# Tuning a nanobody against a BrnT family toxin

The target is a bacterial toxin of the BrnT family, or possibly one domain of it. The binding site combines a helical surface with neighbouring strands and loops.

Target sequence: MKRQSDFEWDSEKDKSNQKKHGVSFALAQLAFLDEHRVILEDLEHSRDEKRYYCLGRIADGIMTVRFTYRQDKIKIIGAGYWRKGKQIYERENKIHG

Starting nanobody (VHH): QVQLQESGGGLVQAGGSLRLSCTTSGRLSSSAVMSWFRQAPGEEREFVGAINLSRGRIDYADSVKGRFTISRDNAKNTFYLQMNSLKTEDTAVYYCAAVGKNSESPTFSIDYWGQGTQVTVSS

A model of the two together, with the target as the first chain:
Amino acid sequence: MKRQSDFEWDSEKDKSNQKKHGVSFALAQLAFLDEHRVILEDLEHSRDEKRYYCLGRIADGIMTVRFTYRQDKIKIIGAGYWRKGKQIYERENKIHG
Amino acid sequence: QVQLQESGGGLVQAGGSLRLSCTTSGRLSSSAVMSWFRQAPGEEREFVGAINLSRGRIDYADSVKGRFTISRDNAKNTFYLQMNSLKTEDTAVYYCAAVGKNSESPTFSIDYWGQGTQVTVSS
């Protein structure tokens, strides 16, 4: 029987993210459960390795999760509840209508 | 201050069952998300399942669907993980977690984590 985590991250970046933004990378995984999630490439930071945002609902907020693909895993590199991500999510899902 | 405490872990043979409990103290918003994660040695915490309290939606990781069930007893402020048909691969420390607003962070949801409870599945 197989089982493996779909996610990985640097533990020091996770600690820094919790201090800065109050969000752990473990809980950021929940954004990927939102069937209405929005995945966008971060063109400004996709230089040597492509970087992405996942915009997904967690509790009362839309979390923005910055990530890269590593092999068959998602590497989380940042997470937070940011207004721009919320606005994009709402526009793409037509929540204002 | 919200605090989470897991219980119910232990040693069980493959094919067996365990029920984990997570008791909450303090107040979470009615829109909070309650979740279970697990962590085996050398791995990151893996999502197991979650319940969105306001919507009642329950989600499970593919690896546990059909074997694990999340439930809640509001009268006891208790959140459960029923684990059936256990496999050796389910061996891990299981964490209860919550995301929600409280008076200390009324603008943002914040994370709450329990201390974890060990589940060991022997062949």

Residues are numbered sequentially along each chain, not by an antibody scheme. Every structure and binding verdict here comes from computation rather than experiment.

At the start, the binder's framework residues F37, F47 and W113 cover a hydrophobic patch formed by target A26, L27, L30 and L33. Its CDR loops reach target S24, I58, A59, D60 and Y81. Each design is made from, and compared with, the baseline, meaning the best design so far.

## S109G

Would the S109G design bind better or worse than the starting baseline?

Prediction: Worse than the baseline. In CDR3, S109 rests against target Y81, whereas the glycine design has no reliable pose. Losing the side chain may both remove that contact and loosen the loop. Serine stays.

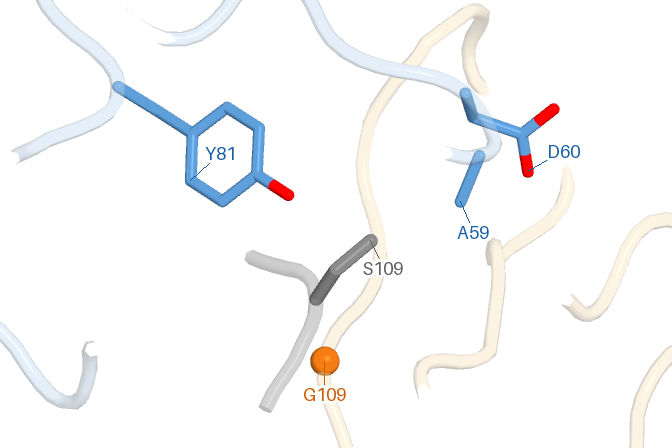
S109G is overlaid on the earlier pose, with the old residue gray, the new one orange, and target A59, D60 and Y81 blue. These views use one predicted model apiece and draw its polar contacts as dashes; a bond that most other predictions lack is treated as absent in the text.

## V99T and D111N

How does the design with V99T and D111N fare against the baseline?

Prediction: It fares worse. In CDR3, V99 contacts target L27 and I58, while D111 hydrogen-bonds to target S24 and touches L27. The new design cannot be placed confidently. A hydroxyl among hydrophobic neighbours or the lost negative charge could be responsible, and neither replacement is kept.

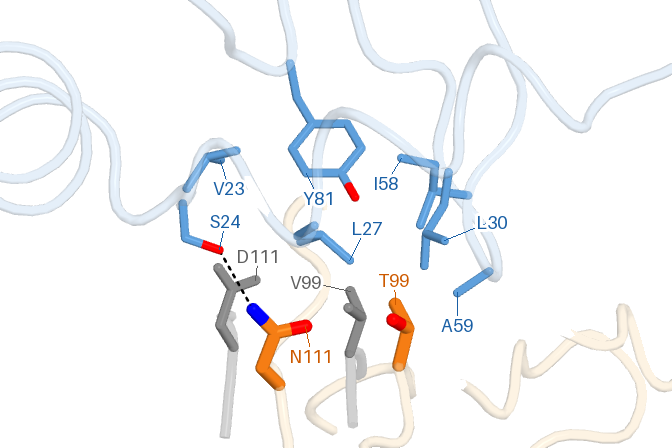
V99T and D111N appear with target residues including S24, L27 and I58.

## N102D

Does N102D make the association less stable?

Prediction: Yes, it becomes less stable. N102 in CDR3 has no lasting contact with the target, and the aspartate design yields no dependable pose. The contacts do not explain this loss. Asparagine remains.

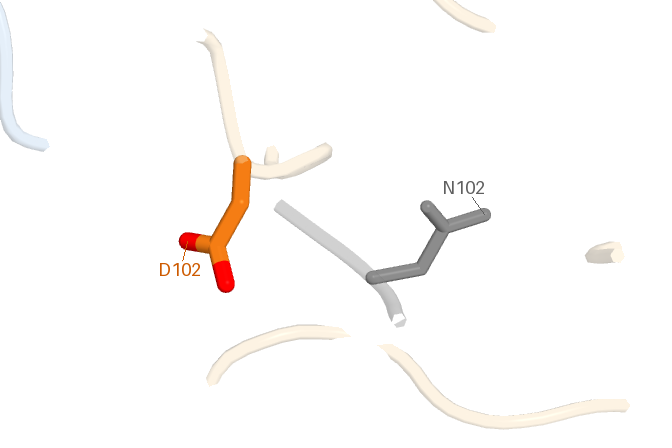
N102D is overlaid on the earlier pose, with no target residue near enough to draw.

## S31N

Is the S31N design better, worse or the same for binding?

Prediction: Worse. S31 in CDR1 hydrogen-bonds to target D60, but with asparagine the binder's placement is uncertain. An amide can also donate a hydrogen bond, so the shorter reach of serine may be what suits this spot. S31 is retained.

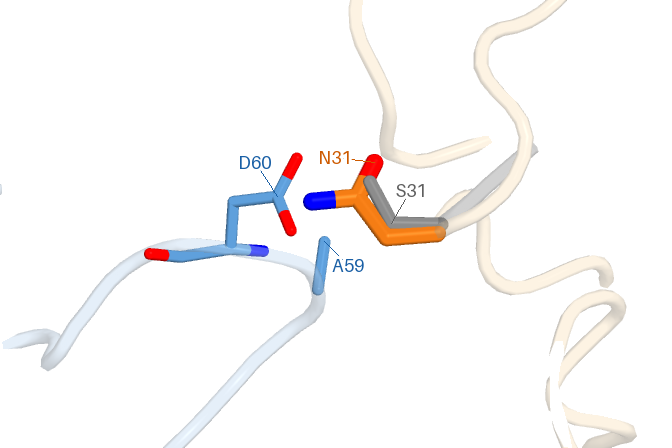
S31N is superimposed on the earlier pose beside target A59 and D60.

## F108Y and D111E

Is the pair F108Y and D111E affinity-enhancing, affinity-reducing or affinity-neutral?

Prediction: Strongly affinity-enhancing. In CDR3, F108 only grazes target Y81, whereas Y108 packs against it. E111, like D111, hydrogen-bonds to the backbone and side chain of target S24 and touches L27. Its extra methylene may allow the same bonds with less strain.

Elsewhere, binder D59 gains contact with target L33, and binder K101 with target D60. Binder E89 leaves target M1, and binder D62 approaches the similarly charged target D6. This comparison cannot divide the credit between the replacements, and both enter the baseline.

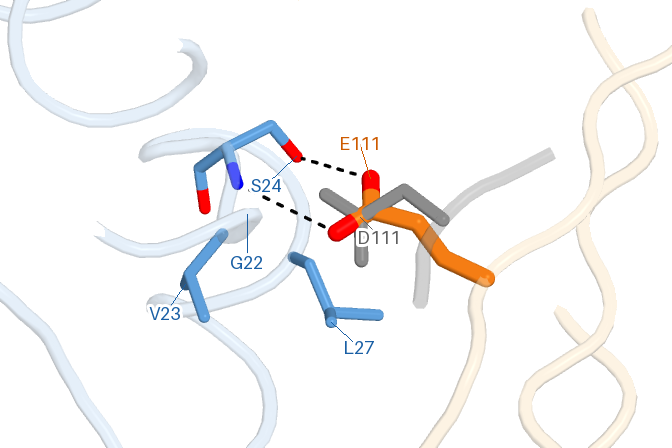
D111E is shown with target G22, V23, S24 and L27.

## V99M

Is V99M a gain or a loss for binding?

Prediction: Seemingly a large loss. V99 now nestles against target L27, I58 and A59, and no credible pose emerges with methionine. Both residues are hydrophobic, so the longer chain probably exceeds the available space. Valine stays.

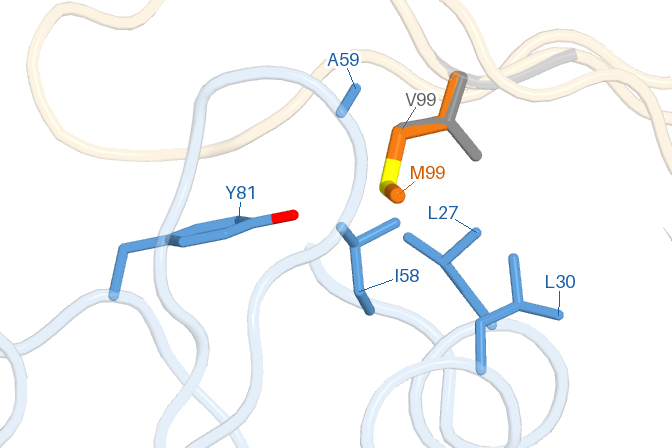
V99M is laid onto the earlier pose among target L27, L30, I58, A59 and Y81.

## R57P

Would the R57P design bind better or worse than the baseline?

Prediction: Worse. R57 in CDR2 lies against target E35 and forms a salt bridge with it. Proline makes no persistent contact, and its missing charge is a likely cause. Binder D62 also moves away from target D6, but any relief from repulsion seems insufficient. Arginine is kept.

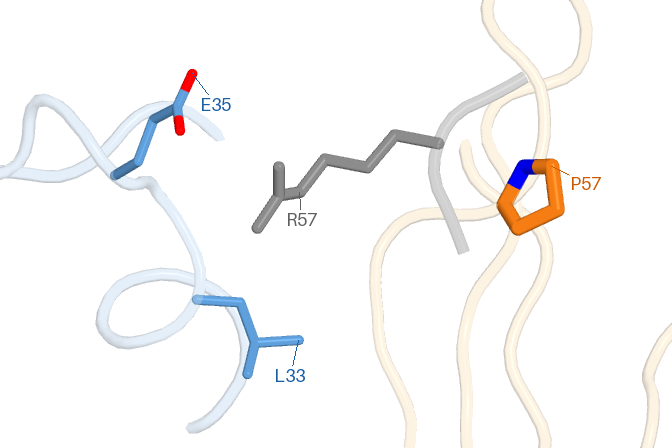
R57P appears beside target L33 and E35.

## T107G

How does the T107G design fare against the baseline?

Prediction: It fares worse. T107 in CDR3 just brushes target Y81, and glycine makes only faint contact with target G61 and Y81. Meanwhile, binder R57 stops packing against target E35, suggesting that a more flexible loop disturbs the fit elsewhere. Threonine remains.

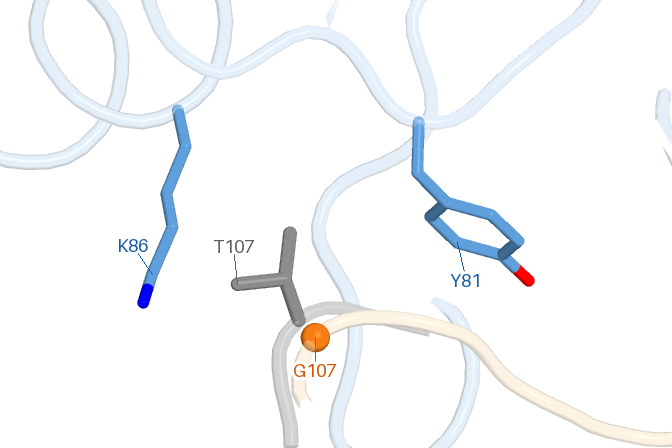
T107G is drawn with target Y81 and K86.

## P106N and E111D

Do P106N and E111D make the association less stable?

Prediction: Yes, much less stable. P106 in CDR3 has no regular target contact, while E111 engages target S24 and L27. The altered binder has no trustworthy pose. The shorter acid is a plausible cause, although removing proline could also reshape the loop. Both replacements are dropped.

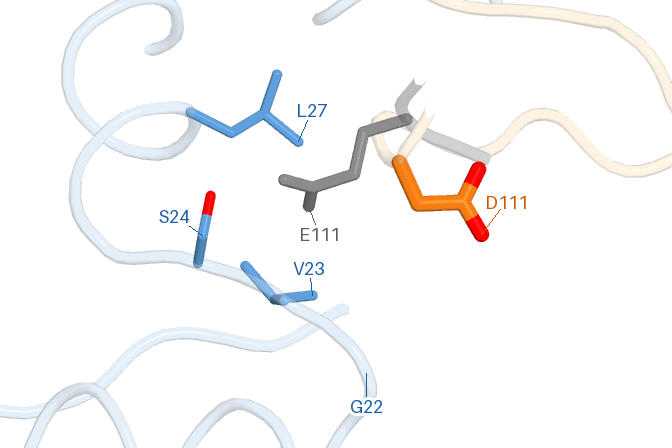
E111D is overlaid on the earlier pose near target G22, V23, S24 and L27.

## R55Y and E111S

Is the design with R55Y and E111S better, worse or the same for binding?

Prediction: Far worse. R55 in CDR2 sits near another positive charge, which tyrosine would not repel, yet the new design cannot be positioned reliably. Serine probably cannot reproduce the bonds from E111 to target S24, though the two effects are not separated. The baseline stands.

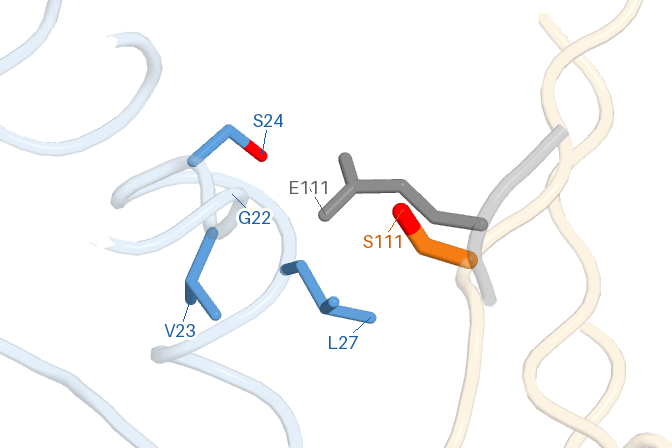
E111S is shown beside target G22, V23, S24 and L27.

## E111D

Is E111D alone affinity-enhancing, affinity-reducing or affinity-neutral?

Prediction: Strongly affinity-reducing. Glutamate holds target S24 and L27, whereas aspartate leaves the pose unresolved. The charge is unchanged, which points to side-chain length. This design is also the starting nanobody plus F108Y, so tyrosine alone does not reproduce the earlier gain. E111 stays.

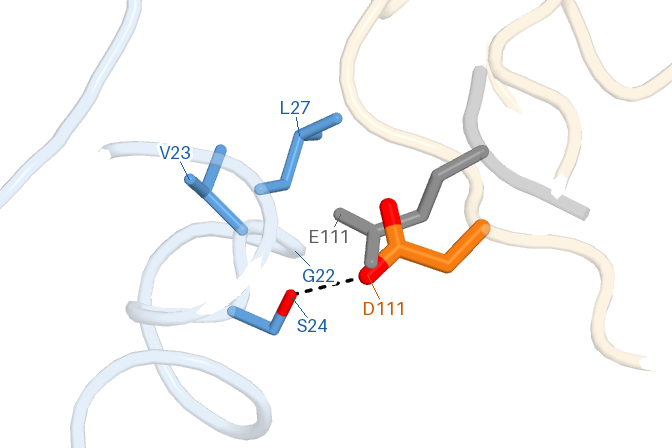
E111D appears with target G22, V23, S24 and L27.

## S35W

Is S35W a gain or a loss for binding?

Prediction: Apparently a large loss. S35 in CDR1 scarcely reaches target L30, and the tryptophan design finds no convincing pose. A light contact need not mean spare room, and the bulky ring may crowd the interface or the binder's own residues. Serine is retained.

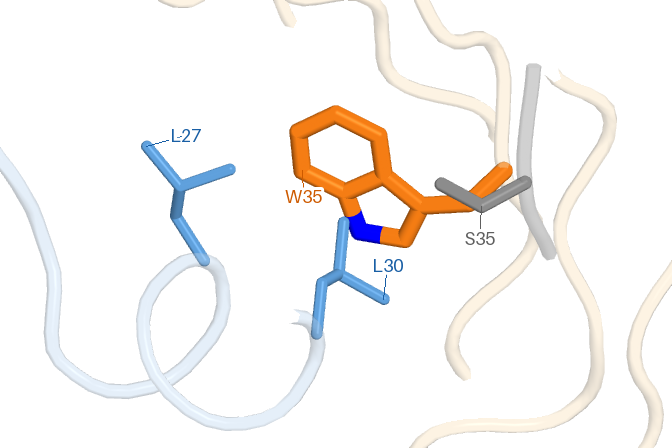
S35W is drawn beside target L27 and L30.

## S109P

Would the S109P design bind better or worse than the baseline?

Prediction: Better than the baseline. S109 currently hydrogen-bonds to the backbone of target I58 and G61 and touches Y81. Proline gives up those bonds and sits against target G61 and Y81. Its ring may hold CDR3 in a suitable shape, which would also fit the loss with flexible glycine. P109 is carried forward.

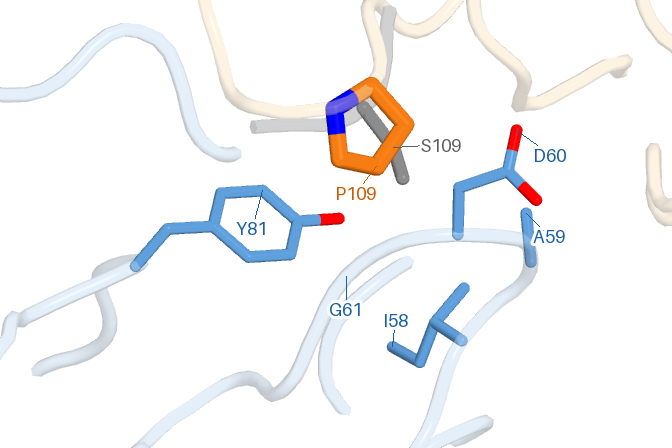
S109P is shown among target I58, A59, D60, G61 and Y81.

## P106N and E111D with P109 in place

How do P106N and E111D fare on this baseline?

Prediction: They fare worse. Neither proline nor asparagine at 106 keeps a target contact. D111 still bonds to the side chain of target S24 and touches L27, but loses the backbone bond and packing that E111 makes with S24. This supports the idea that glutamate's reach matters. Neither replacement is adopted here.

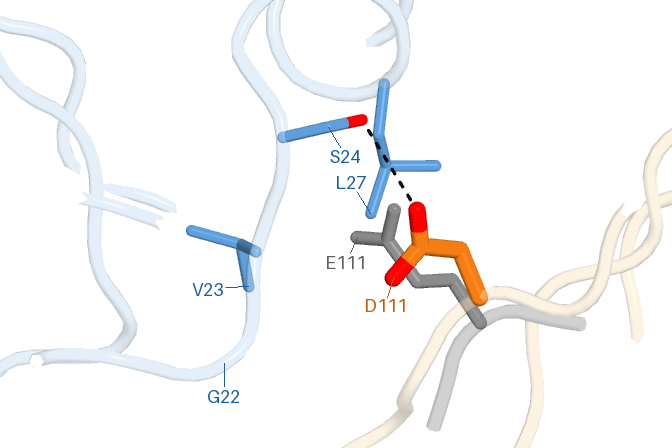
E111D is drawn near target G22, V23, S24 and L27.

## N52R and P106N

Do N52R and P106N make the association less stable?

Prediction: No, it becomes more stable. In CDR2, N52 has no consistent target contact, and R52 only skims target L33 and D34. Position 106 still has no steady partner.

The clearer changes are indirect. Binder Y108 gains a hydrogen bond to the backbone of target Y81, and binder P109 reaches target A59, although binder F37 loses target L27. CDR3 may settle more favorably, but neither replacement can be credited alone. Both join the baseline.

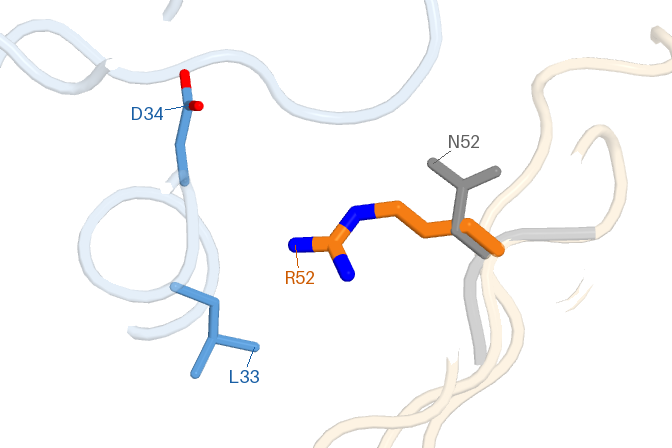
N52R appears beside target L33 and D34.

## V99Y and Y108W

Are V99Y and Y108W together a gain or a loss for binding?

Prediction: Seemingly a large loss. Y99 keeps valine's contacts with target L27 and I58, adds A59 and Y81, and hydrogen-bonds to Y81. However, W108 loses the backbone bond to target Y81 and hardly meets that residue, while binder P109 loses target A59 and G61. The larger rings may displace the loop, so added contacts at one position need not help overall. Both replacements are discarded.

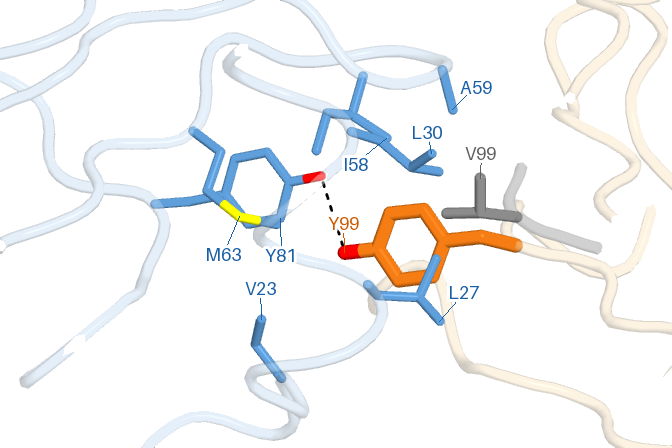
V99Y is shown with target residues including L27, I58, A59 and Y81.

## The resulting design

The best design carries N52R, P106N, F108Y, S109P and D111E. It has a confidently modelled interface and is predicted to bind far better than the start.

Final sequence: QVQLQESGGGLVQAGGSLRLSCTTSGRLSSSAVMSWFRQAPGEEREFVGAIRLSRGRIDYADSVKGRFTISRDNAKNTFYLQMNSLKTEDTAVYYCAAVGKNSESNTYPIEYWGQGTQVTVSS

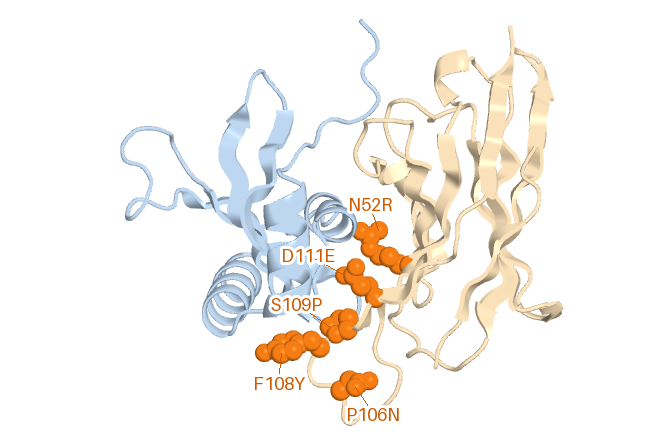
The whole final complex shows the target in pale blue, the binder in pale orange, and side chains that differ from the start as orange spheres.

## What this target wants from a binder

The modelled interface rests on the binder's aromatic F37, F47 and W113, which cover target A26, L30 and L33, although these positions are never varied. In CDR3, the predictions favor a compact hydrophobic valine at 99 against target L27 and I58, and a glutamate at 111 long enough to bond with both the backbone and side chain of target S24. They also favor a rigid proline at 109, which joins Y108 against target Y81.

Around that core, they favor a small hydrogen-bond donor at 31 for target D60 and a positive arginine at 57 for target E35. R52 and N106 are supported only as a pair.

The predictions argue against extra bulk at 35 or 99, glycine at 107 or 109, a shorter side chain at 111, proline at 57, asparagine at 31 and aspartate at 102.